# Nanobody variants against a bacterial polymerase nucleotidyl transferase domain-containing protein

Target sequence: MKKKTQYISQLIRSYVNLIDPKSDVILYGSRARGDENKESDWDILILTDYPVDLQKERLFREKLYDLELETEEPFSIFIYPKIDWFSKQSITPFFNNVSREGIRI

Starting nanobody (VHH): QVQLQESGGGLVQPGGSLRLSCAASGFTSGYYVMSWVRQAPGEGREWVSSIINEDGSTYYADSVKGRFTIARDNVKNTLYLLMDSLKSDDTAVYYCARKELYLGGGEDGYWGQGTQVTVSS

The site was a largely helical patch spanning target K82 to E101, plus the loop G102 to R104 and nearby strand residues such as I26. The binder's CDR2 sat against target F86, while CDR3 ran across target F95 and hydrogen-bonded to the backbone of S99, R100 and G102.

All structures and binding effects here were computed, and none were measured. Numbering is sequential along each chain, with no antibody scheme.

## Round 1: I52V

The model said I52V strengthened the interface. This CDR2 residue lay against target F86 both before and after. Valine is one carbon smaller and may have fitted more comfortably beside the ring, though the contacts alone did not explain the gain. This variant became the reference, the best design so far and the base for further mutations.

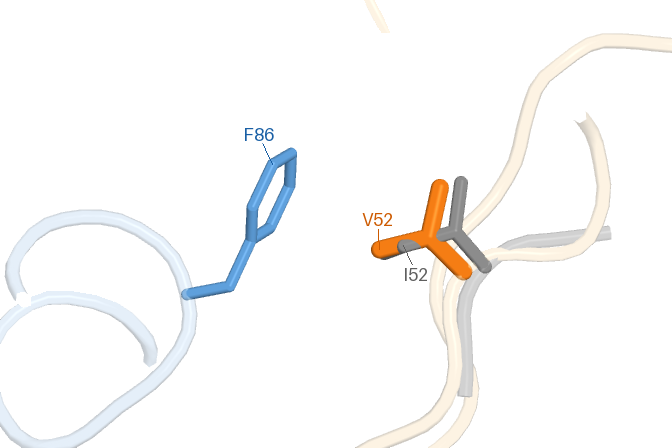
I52V beside target F86, with the old side chain in gray, the new one in orange and the target in blue. Throughout, dashed lines are the polar contacts of just the one model drawn; the description keeps to bonds found in a majority of the models.

## Round 2: V52M/Y102S

With V52M/Y102S installed, the nanobody was predicted to be a far inferior binder, and it could not be placed reliably. In the reference, CDR3 Y102 nestled among target I26, V98, S99, I103 and R104 and hydrogen-bonded to W85. Serine is too small to fill that pocket, although the longer methionine beside target F86 may also have hurt. Neither was kept.

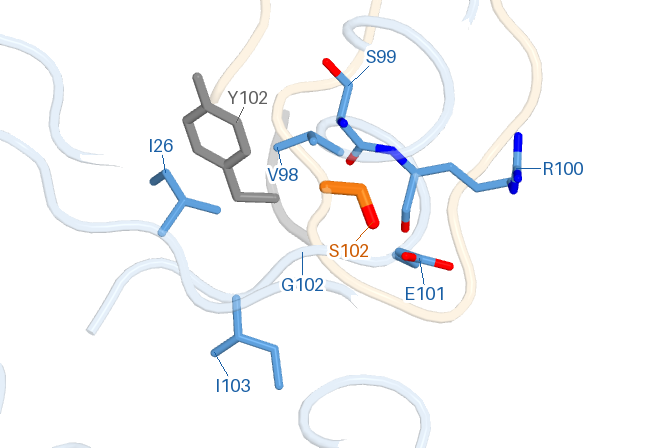
Y102S laid onto the earlier pose, with target I26 and V98 through I103.

## Round 3: V33L/V52L/L103V

Our model suggested that V33L/V52L/L103V enhanced recognition of the target. In CDR1, L33 covered target F86 and F95 as valine had, and binder L52 stayed on F86. In CDR3, V103 kept the backbone hydrogen bond to target G102 and added packing against R100, while binder G104 gained a backbone bond to that arginine. The loop may have seated better, but this round could not apportion the credit. All three mutations entered the reference.

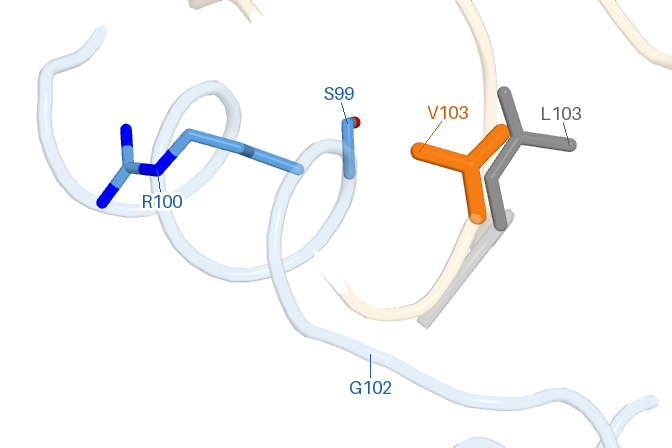
L103V with target S99, R100 and G102.

## Round 4: G104Y/G105K

Were G104Y/G105K adopted, the target was expected to be held more weakly. Both CDR3 glycines had made backbone hydrogen bonds to target R100, and the first also to G102. Their replacements only grazed the target, and binder V103 lost its packing and backbone bond too. Glycine allows conformations that other residues resist, which probably let this loop lie so close. The reference stood.

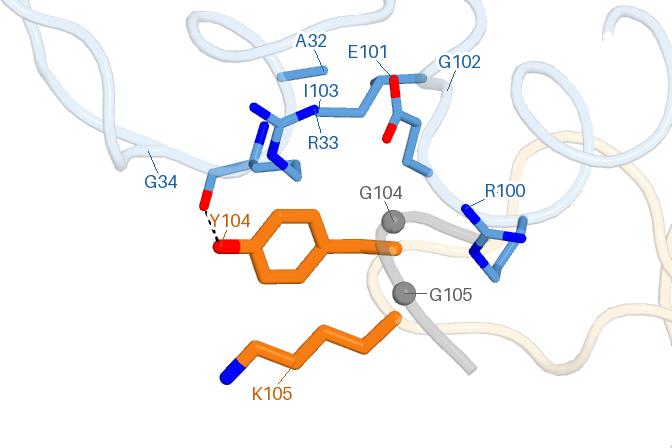
G104Y/G105K near target A32 through G34 and R100 through I103.

## Round 5: S50Y/E54W

Computed against the reference, S50Y/E54W was strongly negative for binding and gave no dependable pose. In CDR2, S50 had sat just within reach of target F86 and S90, and E54 had formed a salt bridge with target R104. Tryptophan cannot supply that charge, and tyrosine may have crowded the interface. Either could have been responsible, and both were dropped.

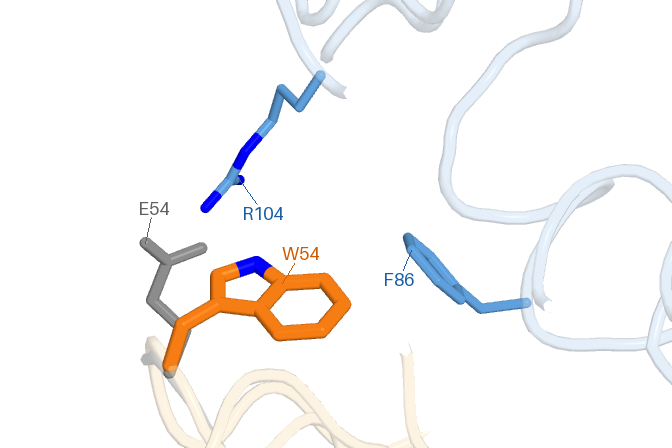
E54W superimposed on the earlier pose, with target F86 and R104.

## Round 6: L33Y/Y59P

According to the model, L33Y/Y59P greatly weakened the interface, leaving the binding mode uncertain. Binder L33 had contacted target F86 and F95, and CDR2 Y59 had rested on target I83 and F86. Proline removes that aromatic surface and can distort a strand, while tyrosine at 33 adds bulk and a hydroxyl. Their effects could not be separated, and the reference was retained.

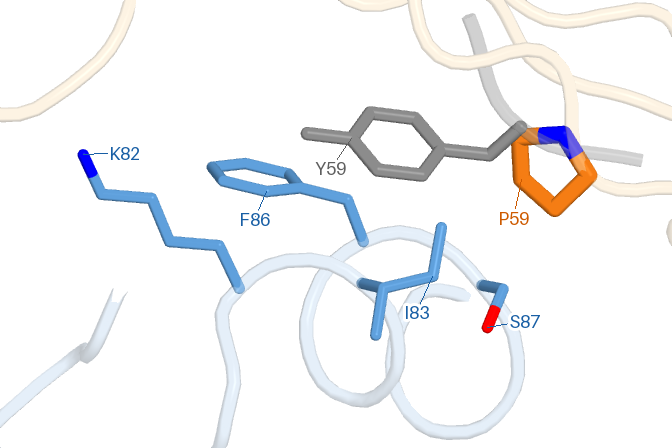
Y59P with target K82, I83, F86 and S87.

## Round 7: L33F/K99Y

With L33F/K99Y in place, predicted binding was about equivalent. Binder F33 reached target S90 as well as F86 and F95. In CDR3, Y99 gave up lysine's hydrogen bonds to target S90 and N96 and leaned on F95, N96 and S99. Hydrogen bonds appeared at binder S50, G106 and D108, but L101, Y102 and V103 each lost some packing. The trades apparently cancelled, and the pair was not carried forward.

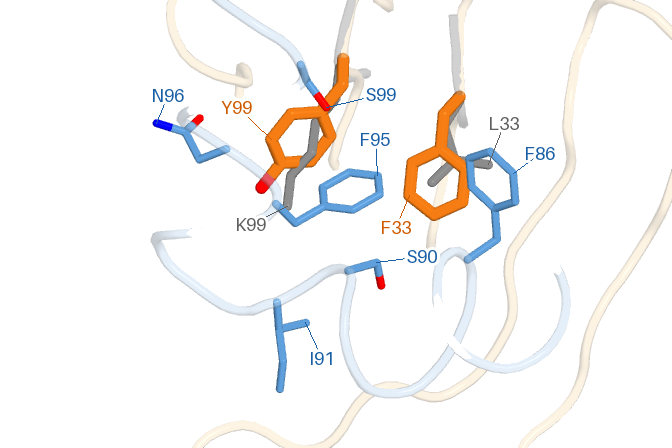
L33F/K99Y with target F86, S90, I91, F95, N96 and S99.

## Round 8: L33V

Our model suggested that L33V hindered recognition. Leucine had spanned target F86 and F95, whereas valine made no consistent contact in this background, although it had reached both rings earlier. Leucine's extra length therefore probably contributed to the gain in round 3. L33 stayed.

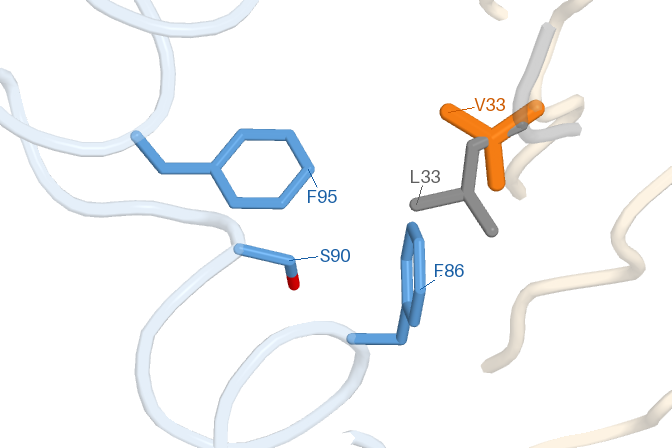
L33V with target F86, S90 and F95.

## Round 9: D108A

Were D108A adopted, the target was expected to be held about as tightly. This CDR3 position exchanged a salt bridge with target R100 for simple packing, while binder L33 and Y102 lost touch with target F95 and R104, respectively. The charge pair seemed to add little, perhaps because water competed for it. The reference kept D108.

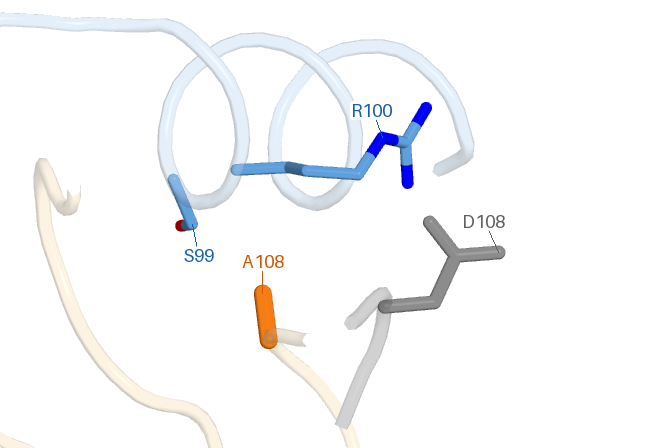
D108A with target S99 and R100.

## Round 10: G106Y

The computed effect of G106Y was negative for binding. Glycine and tyrosine both merely brushed target R100, so the contacts offered no explanation. Possibly the CDR3 turn needed glycine's flexibility. The mutation was discarded.

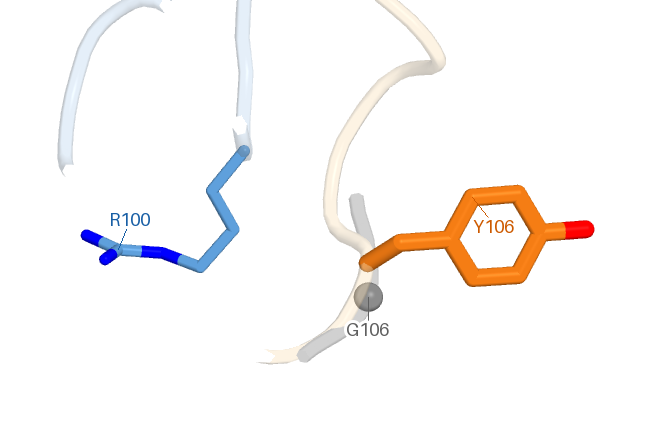
G106Y beside target R100.

## Round 11: K99F

The model said K99F left interface strength about unchanged. Phenylalanine maintained contact with target F95 but could not hydrogen-bond to S90 or N96, and binder V103 and G104 let go of target R100. As in round 7, binder S50, G106 and D108 gained hydrogen bonds, which may have compensated. K99 remained in the reference.

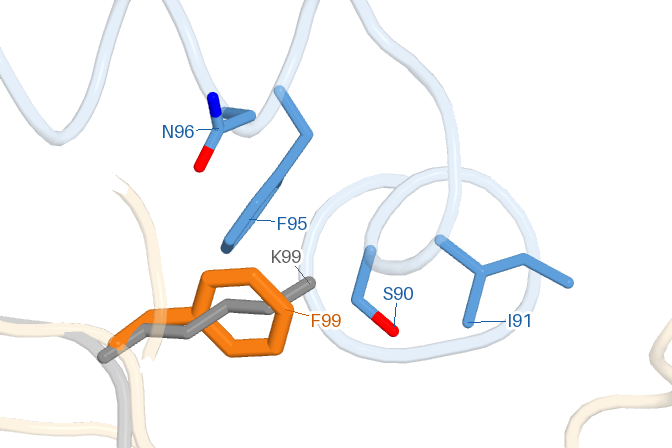
K99F with target S90, I91, F95 and N96.

## Round 12: K99F/Y102Q/V103W

Carrying K99F/Y102Q/V103W, the nanobody was predicted to bind far less well. Binder Q102 made no stable contact, and W103 took over much of tyrosine's pocket without its hydrogen bond to target W85. The salt bridge from binder E54 to target R104 also disappeared. Since K99F alone was roughly neutral, the other two were the likelier cause. None was kept.

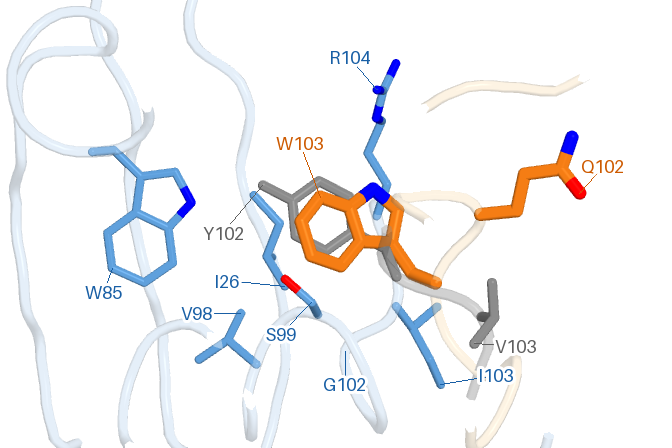
Y102Q/V103W with target I26, W85, V98, S99 and G102 through R104.

## Round 13: Y102R

Our model indicated that Y102R severely hindered recognition, with no trustworthy placement on the target. Here the loss could be traced to binder position 102 alone. A flexible, charged arginine presumably suited the hydrophobic lining of target I26, V98 and I103 poorly. Tyrosine stayed.

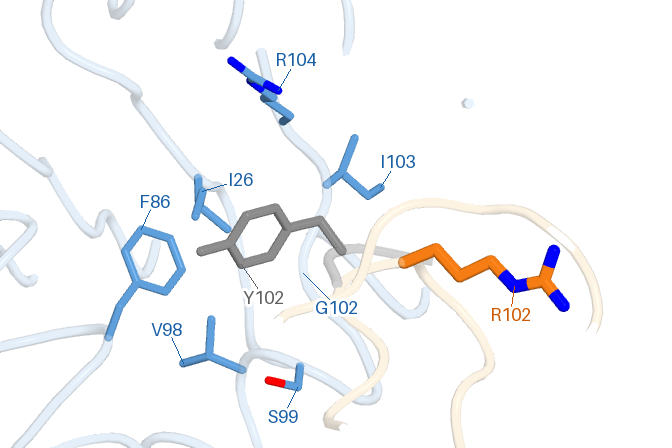
Y102R with target I26, F86, V98, S99 and G102 through R104.

## Round 14: S50N/L52V

Were S50N/L52V adopted, the target was expected to be held more tightly. Where serine had hardly reached, binder N50 hydrogen-bonded to target S90 and the backbone of F86, and binder V52 kept the F86 packing. Binder L33 lost its F86 contact, and K99 traded its bond to target S90 for contact with S99. Asparagine's longer polar reach is a plausible explanation, but valine at 52 had also helped in round 1. Both joined the reference.

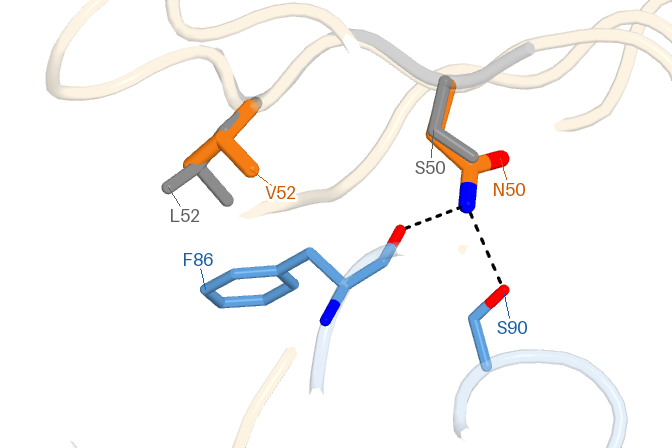
S50N/L52V with target F86 and S90.

## Round 15: Y102D

Computed against the updated reference, Y102D was strongly negative for binding. Aspartate only skimmed target S99 and G102, forfeiting the pocket contacts and the bond to W85. Binder G104 also lost its backbone bond to target G102. A short carboxylate would likely be costly to bury here. The reference was unchanged.

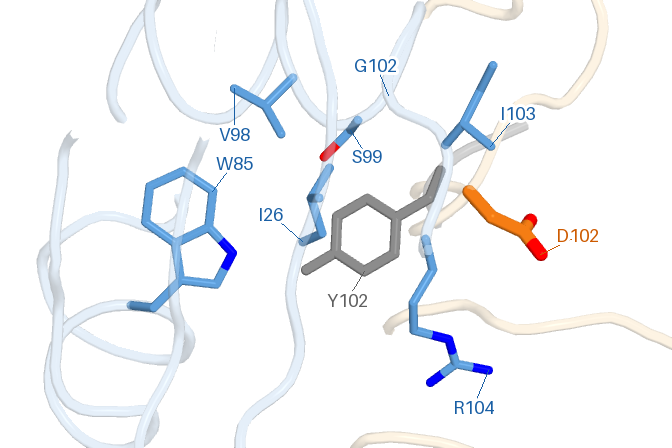
Y102D with target I26, W85, V98, S99 and G102 through R104.

## Round 16: Y59H/G104S/G106H

The model said Y59H/G104S/G106H weakened the interface substantially. Binder H59 still met target I83 and F86 but no longer S87. Binder S104 lost glycine's backbone bonds to target R100 and G102, binder H106 made only glancing contact, and N50 lost its bond to target S90. The glycine replacements echoed rounds 4 and 10, though no single mutation could be blamed. All were dropped.

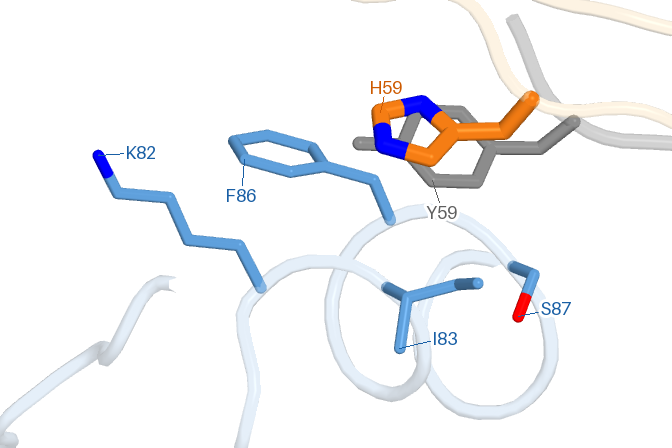
Y59H with target K82, I83, F86 and S87.

## The best-ranked design

The round 14 variant, V33L/S50N/I52V/L103V relative to the start, ranked highest. Its predicted binding was far better than the starting nanobody's, and its interface was modelled with confidence.

Final sequence: QVQLQESGGGLVQPGGSLRLSCAASGFTSGYYLMSWVRQAPGEGREWVSNIVNEDGSTYYADSVKGRFTIARDNVKNTLYLLMDSLKSDDTAVYYCARKELYVGGGEDGYWGQGTQVTVSS

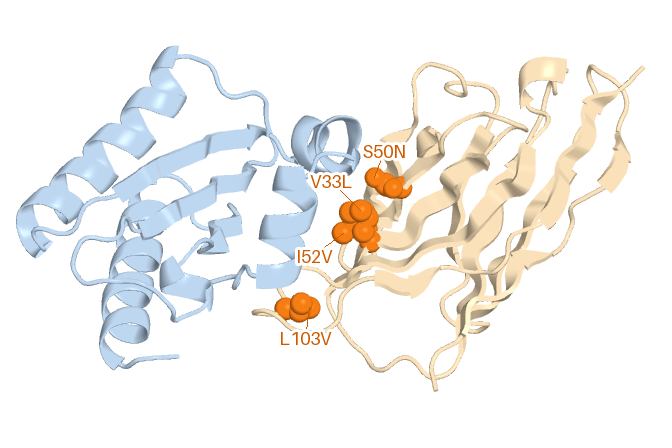
The final complex, with the target in pale blue, the binder in pale orange and the side chains of V33L/S50N/I52V/L103V as orange spheres.

## What this target wants from a binder

Above all, the predictions favored tyrosine at binder 102, filling the pocket of target I26, V98 and I103 and hydrogen-bonding to W85. Every variant with a charged or nonaromatic polar residue there fared far worse. Next to it, they favored V103 and glycines at 104 to 106, a stretch that paired with the target's backbone at R100 and G102.

Around target F86 and F95, the preferred binder had leucine at 33, a compact valine at 52 and a hydrogen-bonding asparagine at 50, and it retained Y59 and L101. Binder 99 tolerated aromatics and 108 tolerated alanine, without gain.

The predictions argued against replacing binder Y102, shortening L33 or adding side chains to the glycine run. Removing E54 or Y59 and placing a large ring at 50 also looked risky, although those mutations were seen only in combinations.